# A nanobody against a bacterial monooxygenase, side chain by side chain

We begin with a nanobody that rests mainly through its CDR3 loop on a largely helical patch of our target, a bacterial antibiotic biosynthesis monooxygenase. Nothing here is measured in a lab: every structure and every ranking is a computed prediction.

The target sequence: MSVTLIAKIKAKQGSEGQLEQAFHDMIKKVRAAEPGCQAYILHKANDDPTQFVWYETYADQAAFDNHRKTEHMKEMGSRIANLLDGRPQIEMLTELDRK

The starting nanobody: QVQLVESGGGLVQAGGSLRLSCAASGRTFSTFTMGWYRQAPGKQRELVAAINMFGSTKYGDFVKGRFTISRGNAKNTVYLQMNSLSVEDTAVYYCAAATPSPWSWDFPTEEEYDYWGQGTQVTVSS

Co-folded model of the target and the binder:
């Protein structure tokens, strides 16, 4: 069963660039090491330069569980911990349709 | 090398109190979620308390207000104050630490804790 989610992650004022760079570096790691990740797409809100939004899909629960436990996830978590304005907000989704 | 070392365990009479401490060495854990777990003989390890980098706390249902977790980030130490102890609290108590990530920002699952102490025995006599 595929896994779909969005993750909203807000930067502290002035930390937007550092957070974005950490996210770009994470994408490289996921591309290289996580074949079970089918989409890993970073967005920035048009009206709020501190608000980032991820859209993510995984082939199954095992791929998603692995993504959360990778060494590069732990590295990113440590790197970004003091850059965030509040907690990440994560919303698990069921895909209903696509074109 | 990162180590977590528990102390403060021992023998206490039912109704008594103990304060457990967990000292971290090798790095500062101020952004980590810190937790206390316990395991009684023949039982699964279970969450006692956790405290995240924002100071929010979570307790196992069996705690019922009797225990309090706190942290002293300047001393790189986490504490568990245990009051109104009963024989059912007899267990080995473990300190644990979880590396920050979007998935463990609030409170990680047991499997998401990366560092564990060797445990301290708490024995409550009737």
């Amino acid at each position: 069963m595929s896994v779909t989610l969005i993750a909203k992650i807000k930067a502290k004022q002035g930390s937007e660039g550092q957070l974005e760079q950490a996210f770009h570096d994470m994408i490289k790691k996921v591309r290289a090491a996580e074949p079970g990740c089918q989409a890993y797409i970073l967005h920035k809100a048009n009206d709020d330069p501190t608000q980032f939004v991820w859209y993510e899909t995984y082939a199954d629960q095992a791929a998603f569980d692995n993504h959360r436990k990778t060494e590069h996830m732990k590295e990113m978590g440590s790197r970004i911990a003091n850059l965030l304005d509040g907690r990440p907000q994560i919303e698990m989704l069921t895909e209903l349709d696509r074109k | 090398q990162v180590q977590l070392v528990e102390s403060g365990g021992g023998l206490v009479q039912a109704g008594g109190s103990l304060r457990l401490s967990c000292a971290a060495s090798g790095r500062t854990f101020s952004t980590f979620t810190m937790g206390w777990y316990r395991q009684a003989p023949g039982k699964q390890r279970e969450l006692v308390a956790a405290i995240n980098m924002f100071g929010s706390t979570k307790y196992g249902d069996f705690v019922k207000g009797r225990f309090t977790i706190s942290r002293g980030n300047a001393k790189n130490t986490v504490y568990l104050q245990m009051n109104s102890l009963s024989v059912e609290d007899t267990a080995v108590y473990y300190c644990a630490a979880a590396t920050p990530s979007p998935w463990s920002w609030d409170f990680p699952t047991e499997e998401e804790y990366d560092y564990w102490g060797q445990g301290t025995q708490v024995t409550v006599s009737s």

Numbering runs sequentially along each chain and follows no antibody scheme. In the binder's CDR3, Pro100, Pro102, Trp103 and Trp105 supply much of the packing. Around them, Asp106, Glu112 and Asp114 form salt bridges with the target's Arg87, Arg68 and Lys74, respectively. CDR1 touches target Ala81, and CDR2 reaches target Arg87. Each step mutates the running best, which for now is this starting design.

## CDR3 along the target's helix

Our first step is Thr99Glu, and it ranks lower. The binder's threonine rests against target Lys74, whereas the glutamate variant has no reliable pose. You might expect an acid to suit a neighbouring lysine, but a nearby opposite charge does not guarantee a salt bridge.

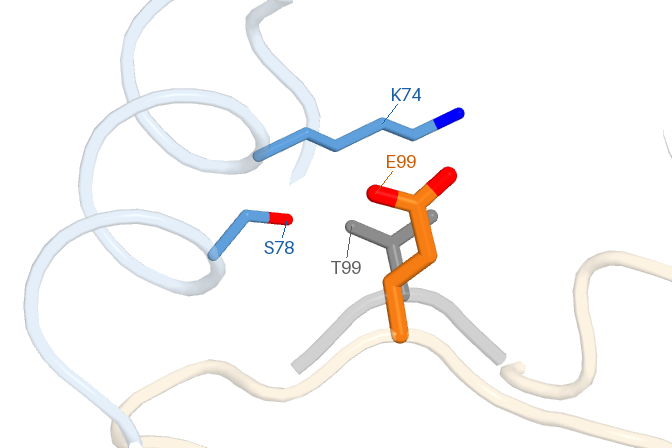
Thr99Glu, with the old side chain in gray, the new one in orange, and target Lys74 and Ser78 in blue. In every panel, a dashed line is a polar contact in that particular model; the description keeps to bonds found in a majority of the models.

Two residues along, Ser101Tyr is predicted to be damaging. The serine only grazes target Met73 and Gly77, and with tyrosine the binder cannot be placed with confidence. A lightly used position may still lack room for an aromatic ring.

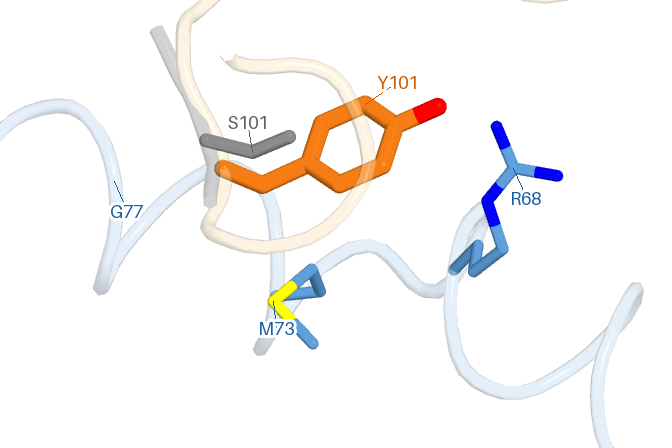
Ser101Tyr beside target Arg68, Met73 and Gly77.

At the same position, Ser101Val also ranks lower. The light contact with target Met73 and Gly77 again gives way to an uncertain pose. Valine is much smaller than tyrosine, so the loop may need something as small or as polar as serine.

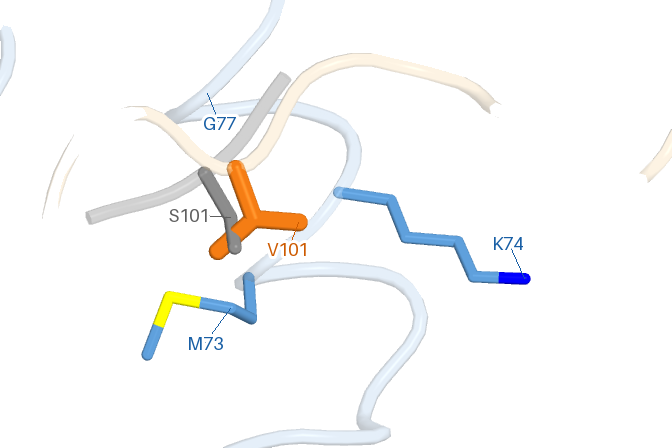
Ser101Val near target Met73, Lys74 and Gly77.

Near the end of CDR3, Asp114Tyr ranks below the running best. The aspartate pairs with target Lys74, a salt bridge that neutral tyrosine cannot make. That loss is a plausible cause, though the variant gives us no dependable pose to inspect.

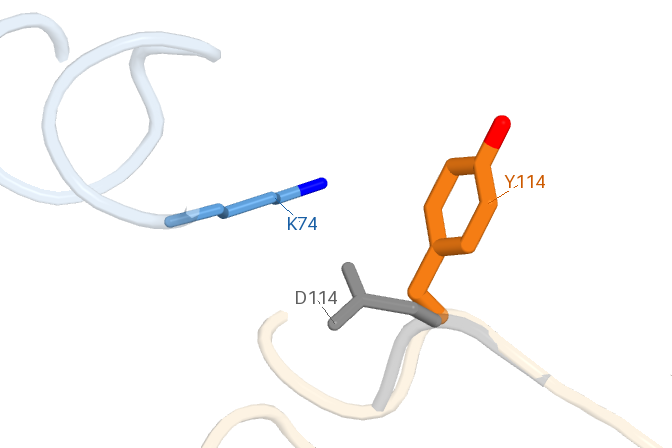
Asp114Tyr laid onto the earlier design's pose, with target Lys74.

Next comes Trp105Asp, which is predicted to be tolerated, ranking about the same. The tryptophan lies across target Ala81, Leu84, Arg87 and Pro88; the aspartate instead forms a salt bridge with Arg87, and the pose shifts. Binder Pro102 leaves target Met73 for Gly77 and Leu84, while binder Trp103 loses target Leu5 and Phe64 and picks up Met76. The gains and losses appear to balance, and we keep Trp105.

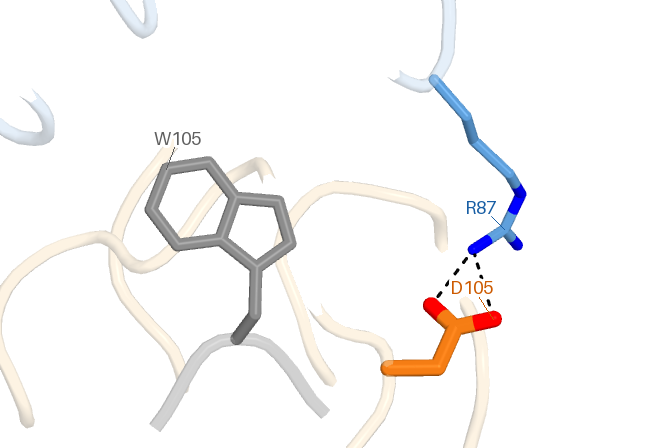
Trp105Asp and target Arg87, with the old binder laid onto the new pose.

With Pro100Gly, the design ranks far lower. The proline sits against target Ala81, and the glycine variant has no trustworthy placement. Proline restricts a backbone while glycine frees it, so this mutation probably costs loop shape as well as packing.

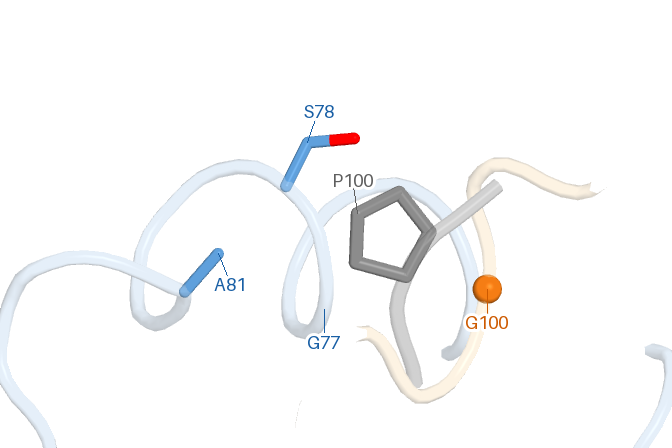
Pro100Gly laid onto the earlier design's pose, with target Gly77, Ser78 and Ala81.

Back at position 99, Thr99Arg is predicted to be advantageous. Arginine keeps the threonine's contact with target Lys74 and adds a salt bridge to target Glu71. Elsewhere, binder Pro100 gains contact with target Gly77, and binder Glu112 gains a backbone hydrogen bond to Lys74. The acidic Glu71 may also help explain why glutamate fares poorly here. We carry Arg99 forward in the new running best.

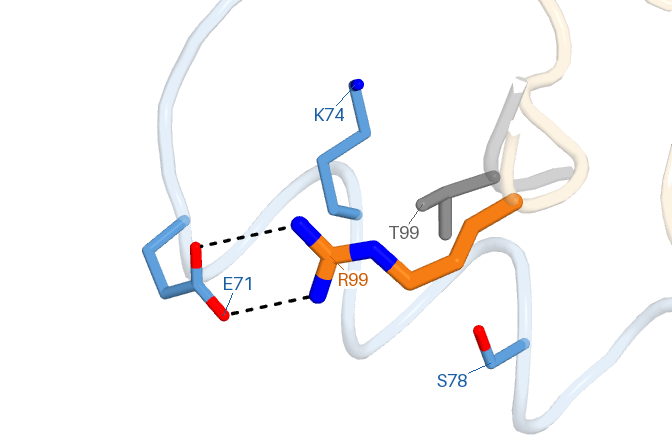
Thr99Arg among target Glu71, Lys74 and Ser78.

On that background, Pro102Phe ranks far lower. The proline nestles against target Met73 and Pro88, but with phenylalanine no convincing pose emerges. Being hydrophobic is evidently not enough; the larger ring may crowd the site or change the turn of the loop.

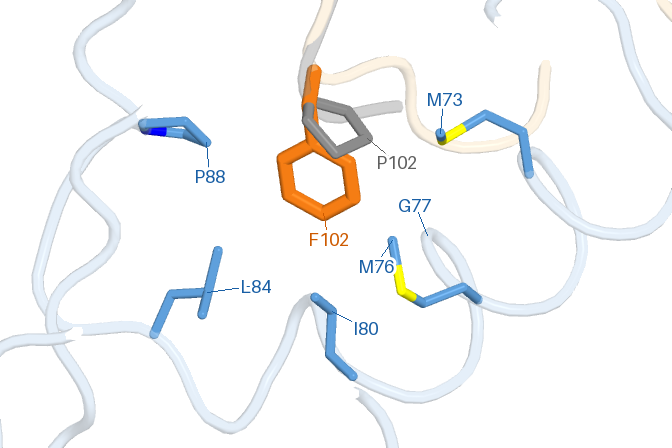
Pro102Phe with target Met73, Met76, Gly77, Ile80, Leu84 and Pro88.

Pro102Ser, in turn, is predicted to be severely damaging. The packing against target Met73 and Pro88 is again replaced by a doubtful placement. Since both a large and a small residue do badly, the likelier common cause is losing proline's own shape and rigidity.

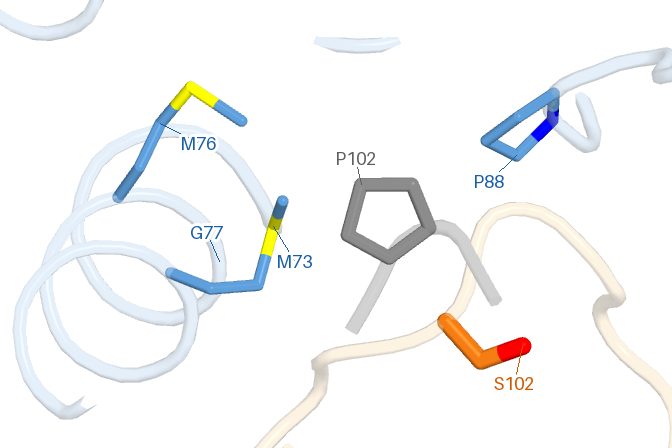
Pro102Ser laid onto the earlier design's pose, with target Met73, Met76, Gly77 and Pro88.

Now take Arg99Lys, which ranks far below the running best. Arginine bridges to target Glu71 and leans on Lys74, while the lysine variant cannot be positioned reliably despite carrying the same charge. Arginine's longer reach and flat, hydrogen-bonding tip may matter, but the contacts do not explain so large a drop.

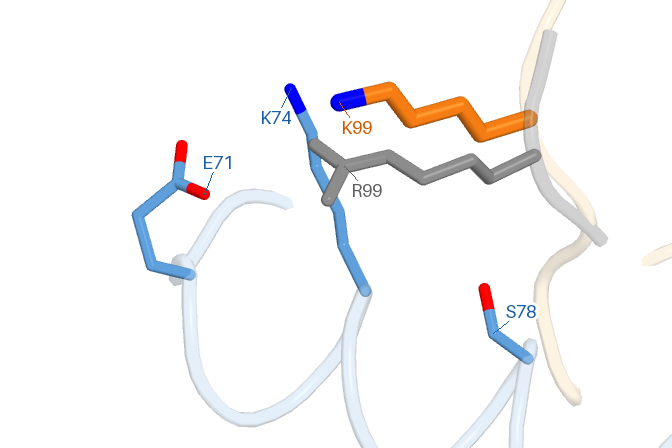
Arg99Lys beside target Glu71, Lys74 and Ser78.

## The edges of the interface

Moving to CDR2, Met53Leu ranks lower. In the running best, the methionine lies against target Ala81, which leucine only just reaches. Binder Phe54 gains contact with target Gly86, while binder Pro102 loses target Pro88. The shorter, branched side chain seems less able to span the gap.

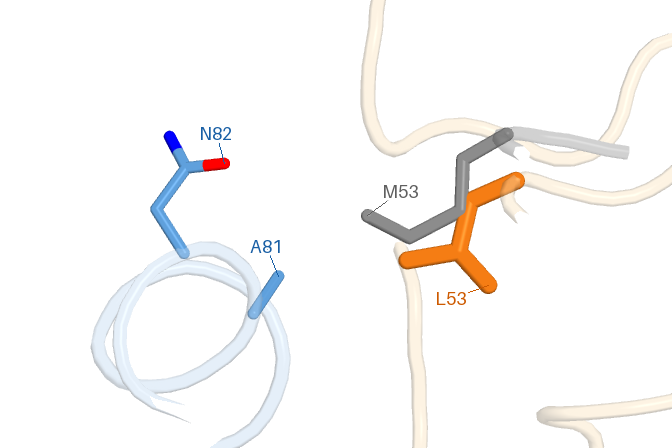
Met53Leu facing target Ala81 and Asn82.

On the flank of CDR3, Glu112Trp is predicted to be tolerated, with no clear change in rank. The glutamate's backbone hydrogen bond to target Lys74 gives way to packing against target Arg68, Lys69 and Lys74. Those long side chains offer a surface for an aromatic ring, and the exchange looks roughly even. Glu112 stays.

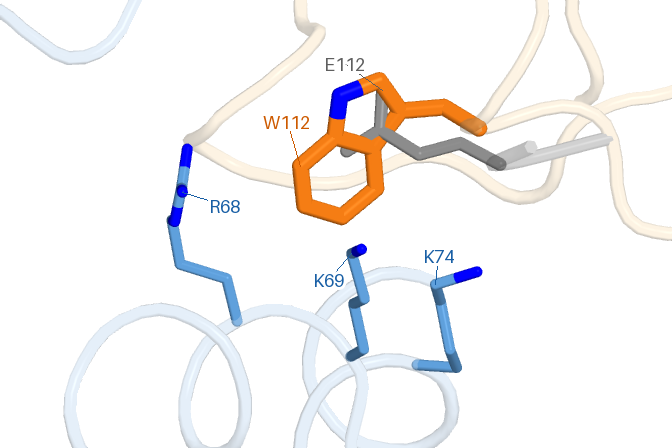
Glu112Trp alongside target Arg68, Lys69 and Lys74.

In CDR1, Thr31Tyr is predicted to be damaging. The threonine touches target Ala81, whereas the tyrosine meets target Met92 in a different pose. Perhaps the ring does not fit the original arrangement. When a new contact appears, it is worth checking whether the whole binder has moved.

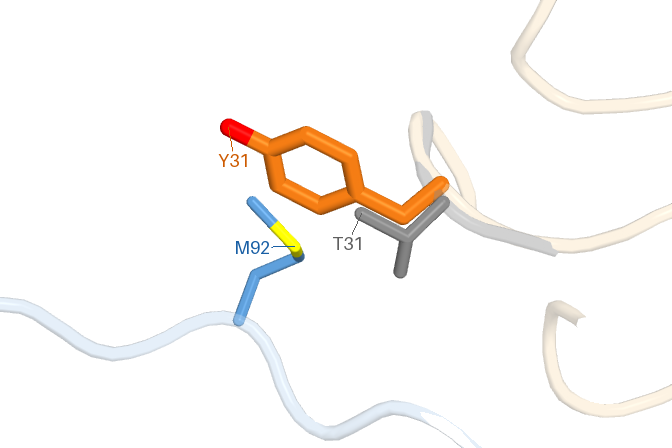
Thr31Tyr and target Met92, with the old binder laid onto the new pose.

Returning to CDR2, Met53Arg ranks far higher. Like methionine, arginine lies against target Ala81, but it also hydrogen-bonds to that residue's backbone. Meanwhile, binder Trp105 trades target Ala81 for Gly86, and binder Pro102 loses target Pro88. The gain probably comes from combining length with a hydrogen-bond donor, which the methionine and leucine side chains lack. Arg53 joins Arg99 in the running best.

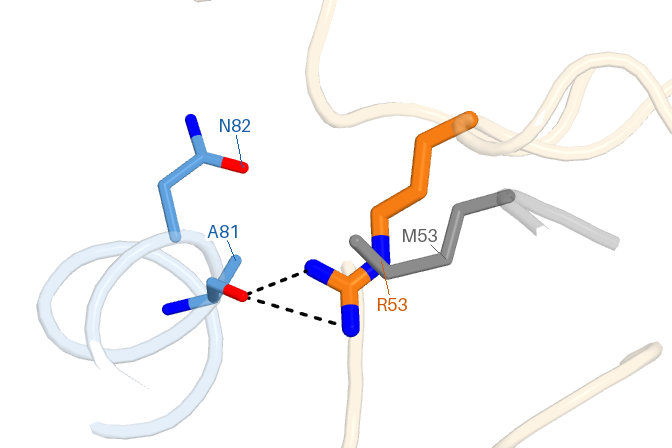
Met53Arg facing target Ala81 and Asn82.

## The central contacts of CDR3

From here, Asp106Met ranks far lower. The aspartate forms a salt bridge with target Arg87, which methionine merely brushes. A charge pair is gone with almost no packing in return, which suggests that this bridge is a major support of the modelled interface.

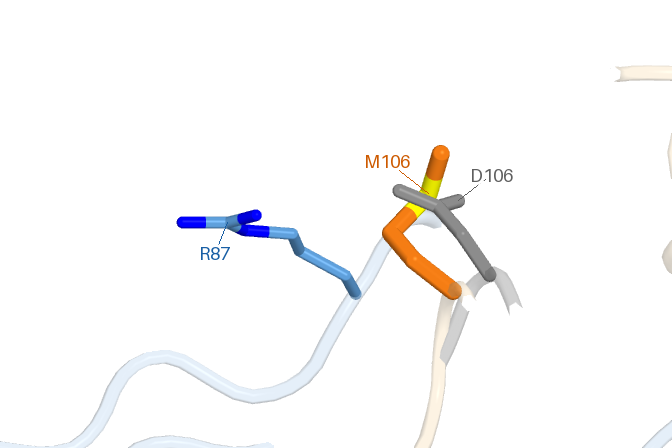
Asp106Met next to target Arg87.

The mutation Trp103Thr is predicted to be damaging. The tryptophan spans target Leu5, Phe64, Arg68, Met73 and Ile90, a mostly hydrophobic cluster. Threonine keeps only Arg68, through packing and a backbone hydrogen bond. That bond apparently cannot make up for the nonpolar surface the large ring covers.

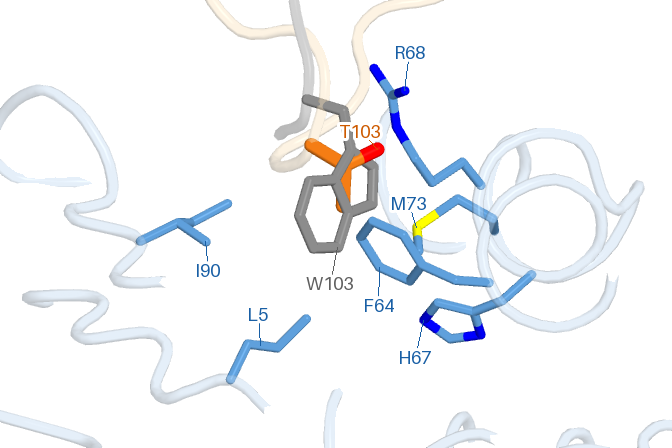
Trp103Thr amid target Leu5, Phe64, His67, Arg68, Met73 and Ile90.

With Arg99Asn, the design ranks lower. Asparagine still touches target Lys74, and binder Pro102 regains target Pro88, but the salt bridge to target Glu71 disappears. Losing it is the likely cost of a short, neutral side chain, although the lysine result warns us that charge alone is not enough.

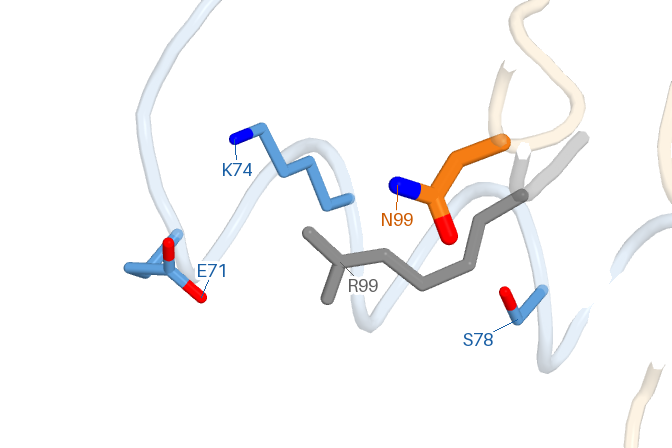
Arg99Asn near target Glu71, Lys74 and Ser78.

Pro100Gly, now made with Arg53 and Arg99 in place, again ranks far lower. Here the proline rests on target Gly77, Ser78 and Ala81, and without it the pose is uncertain. The added contacts elsewhere do not seem to replace its packing and stiffness.

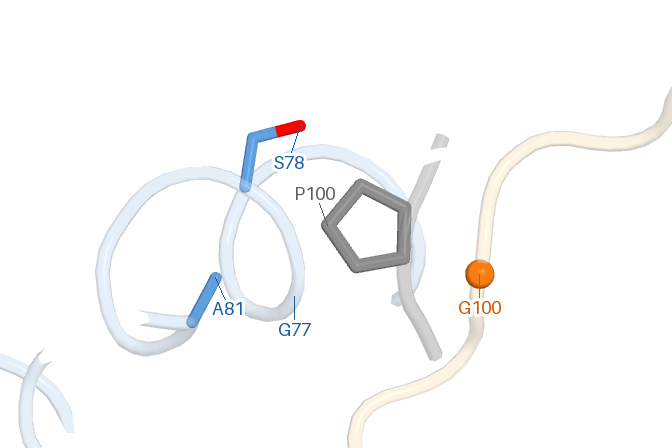
Pro100Gly with target Gly77, Ser78 and Ala81.

## The interface as a whole

The best design overall is Met53Arg + Thr99Arg. It ranks far higher than the start, and its interface is predicted with moderate confidence.

Its sequence: QVQLVESGGGLVQAGGSLRLSCAASGRTFSTFTMGWYRQAPGKQRELVAAINRFGSTKYGDFVKGRFTISRGNAKNTVYLQMNSLSVEDTAVYYCAAARPSPWSWDFPTEEEYDYWGQGTQVTVSS

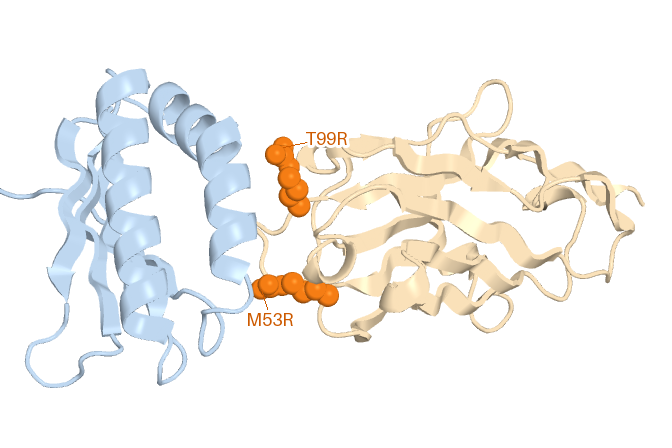
The whole final complex, with the target in pale blue, the binder in pale orange, and the side chains of Met53Arg + Thr99Arg as orange spheres.

So what does this target want from a binder? At the centre, the predictions favor a CDR3 with prolines at 100 and 102, a small serine between them, and the large aromatic Trp103 against the target's hydrophobic cluster.

Around that centre, they favor polar groups matched to particular partners. Binder Asp106 and Asp114 pair with target Arg87 and Lys74. Binder Arg99 reaches target Glu71, and binder Arg53 reaches the backbone of target Ala81. There is some freedom at binder positions 105 and 112, where either tryptophan or the acid we have seen ranks about the same, though aspartate at 105 shifts the pose.

On the binder, the predictions argue against replacing either proline, adding bulk at 31 or 101, shrinking Trp103, shortening the side chain at 53, or removing the charge at 106 or 114. At 99, they favor arginine specifically, and even lysine is no substitute.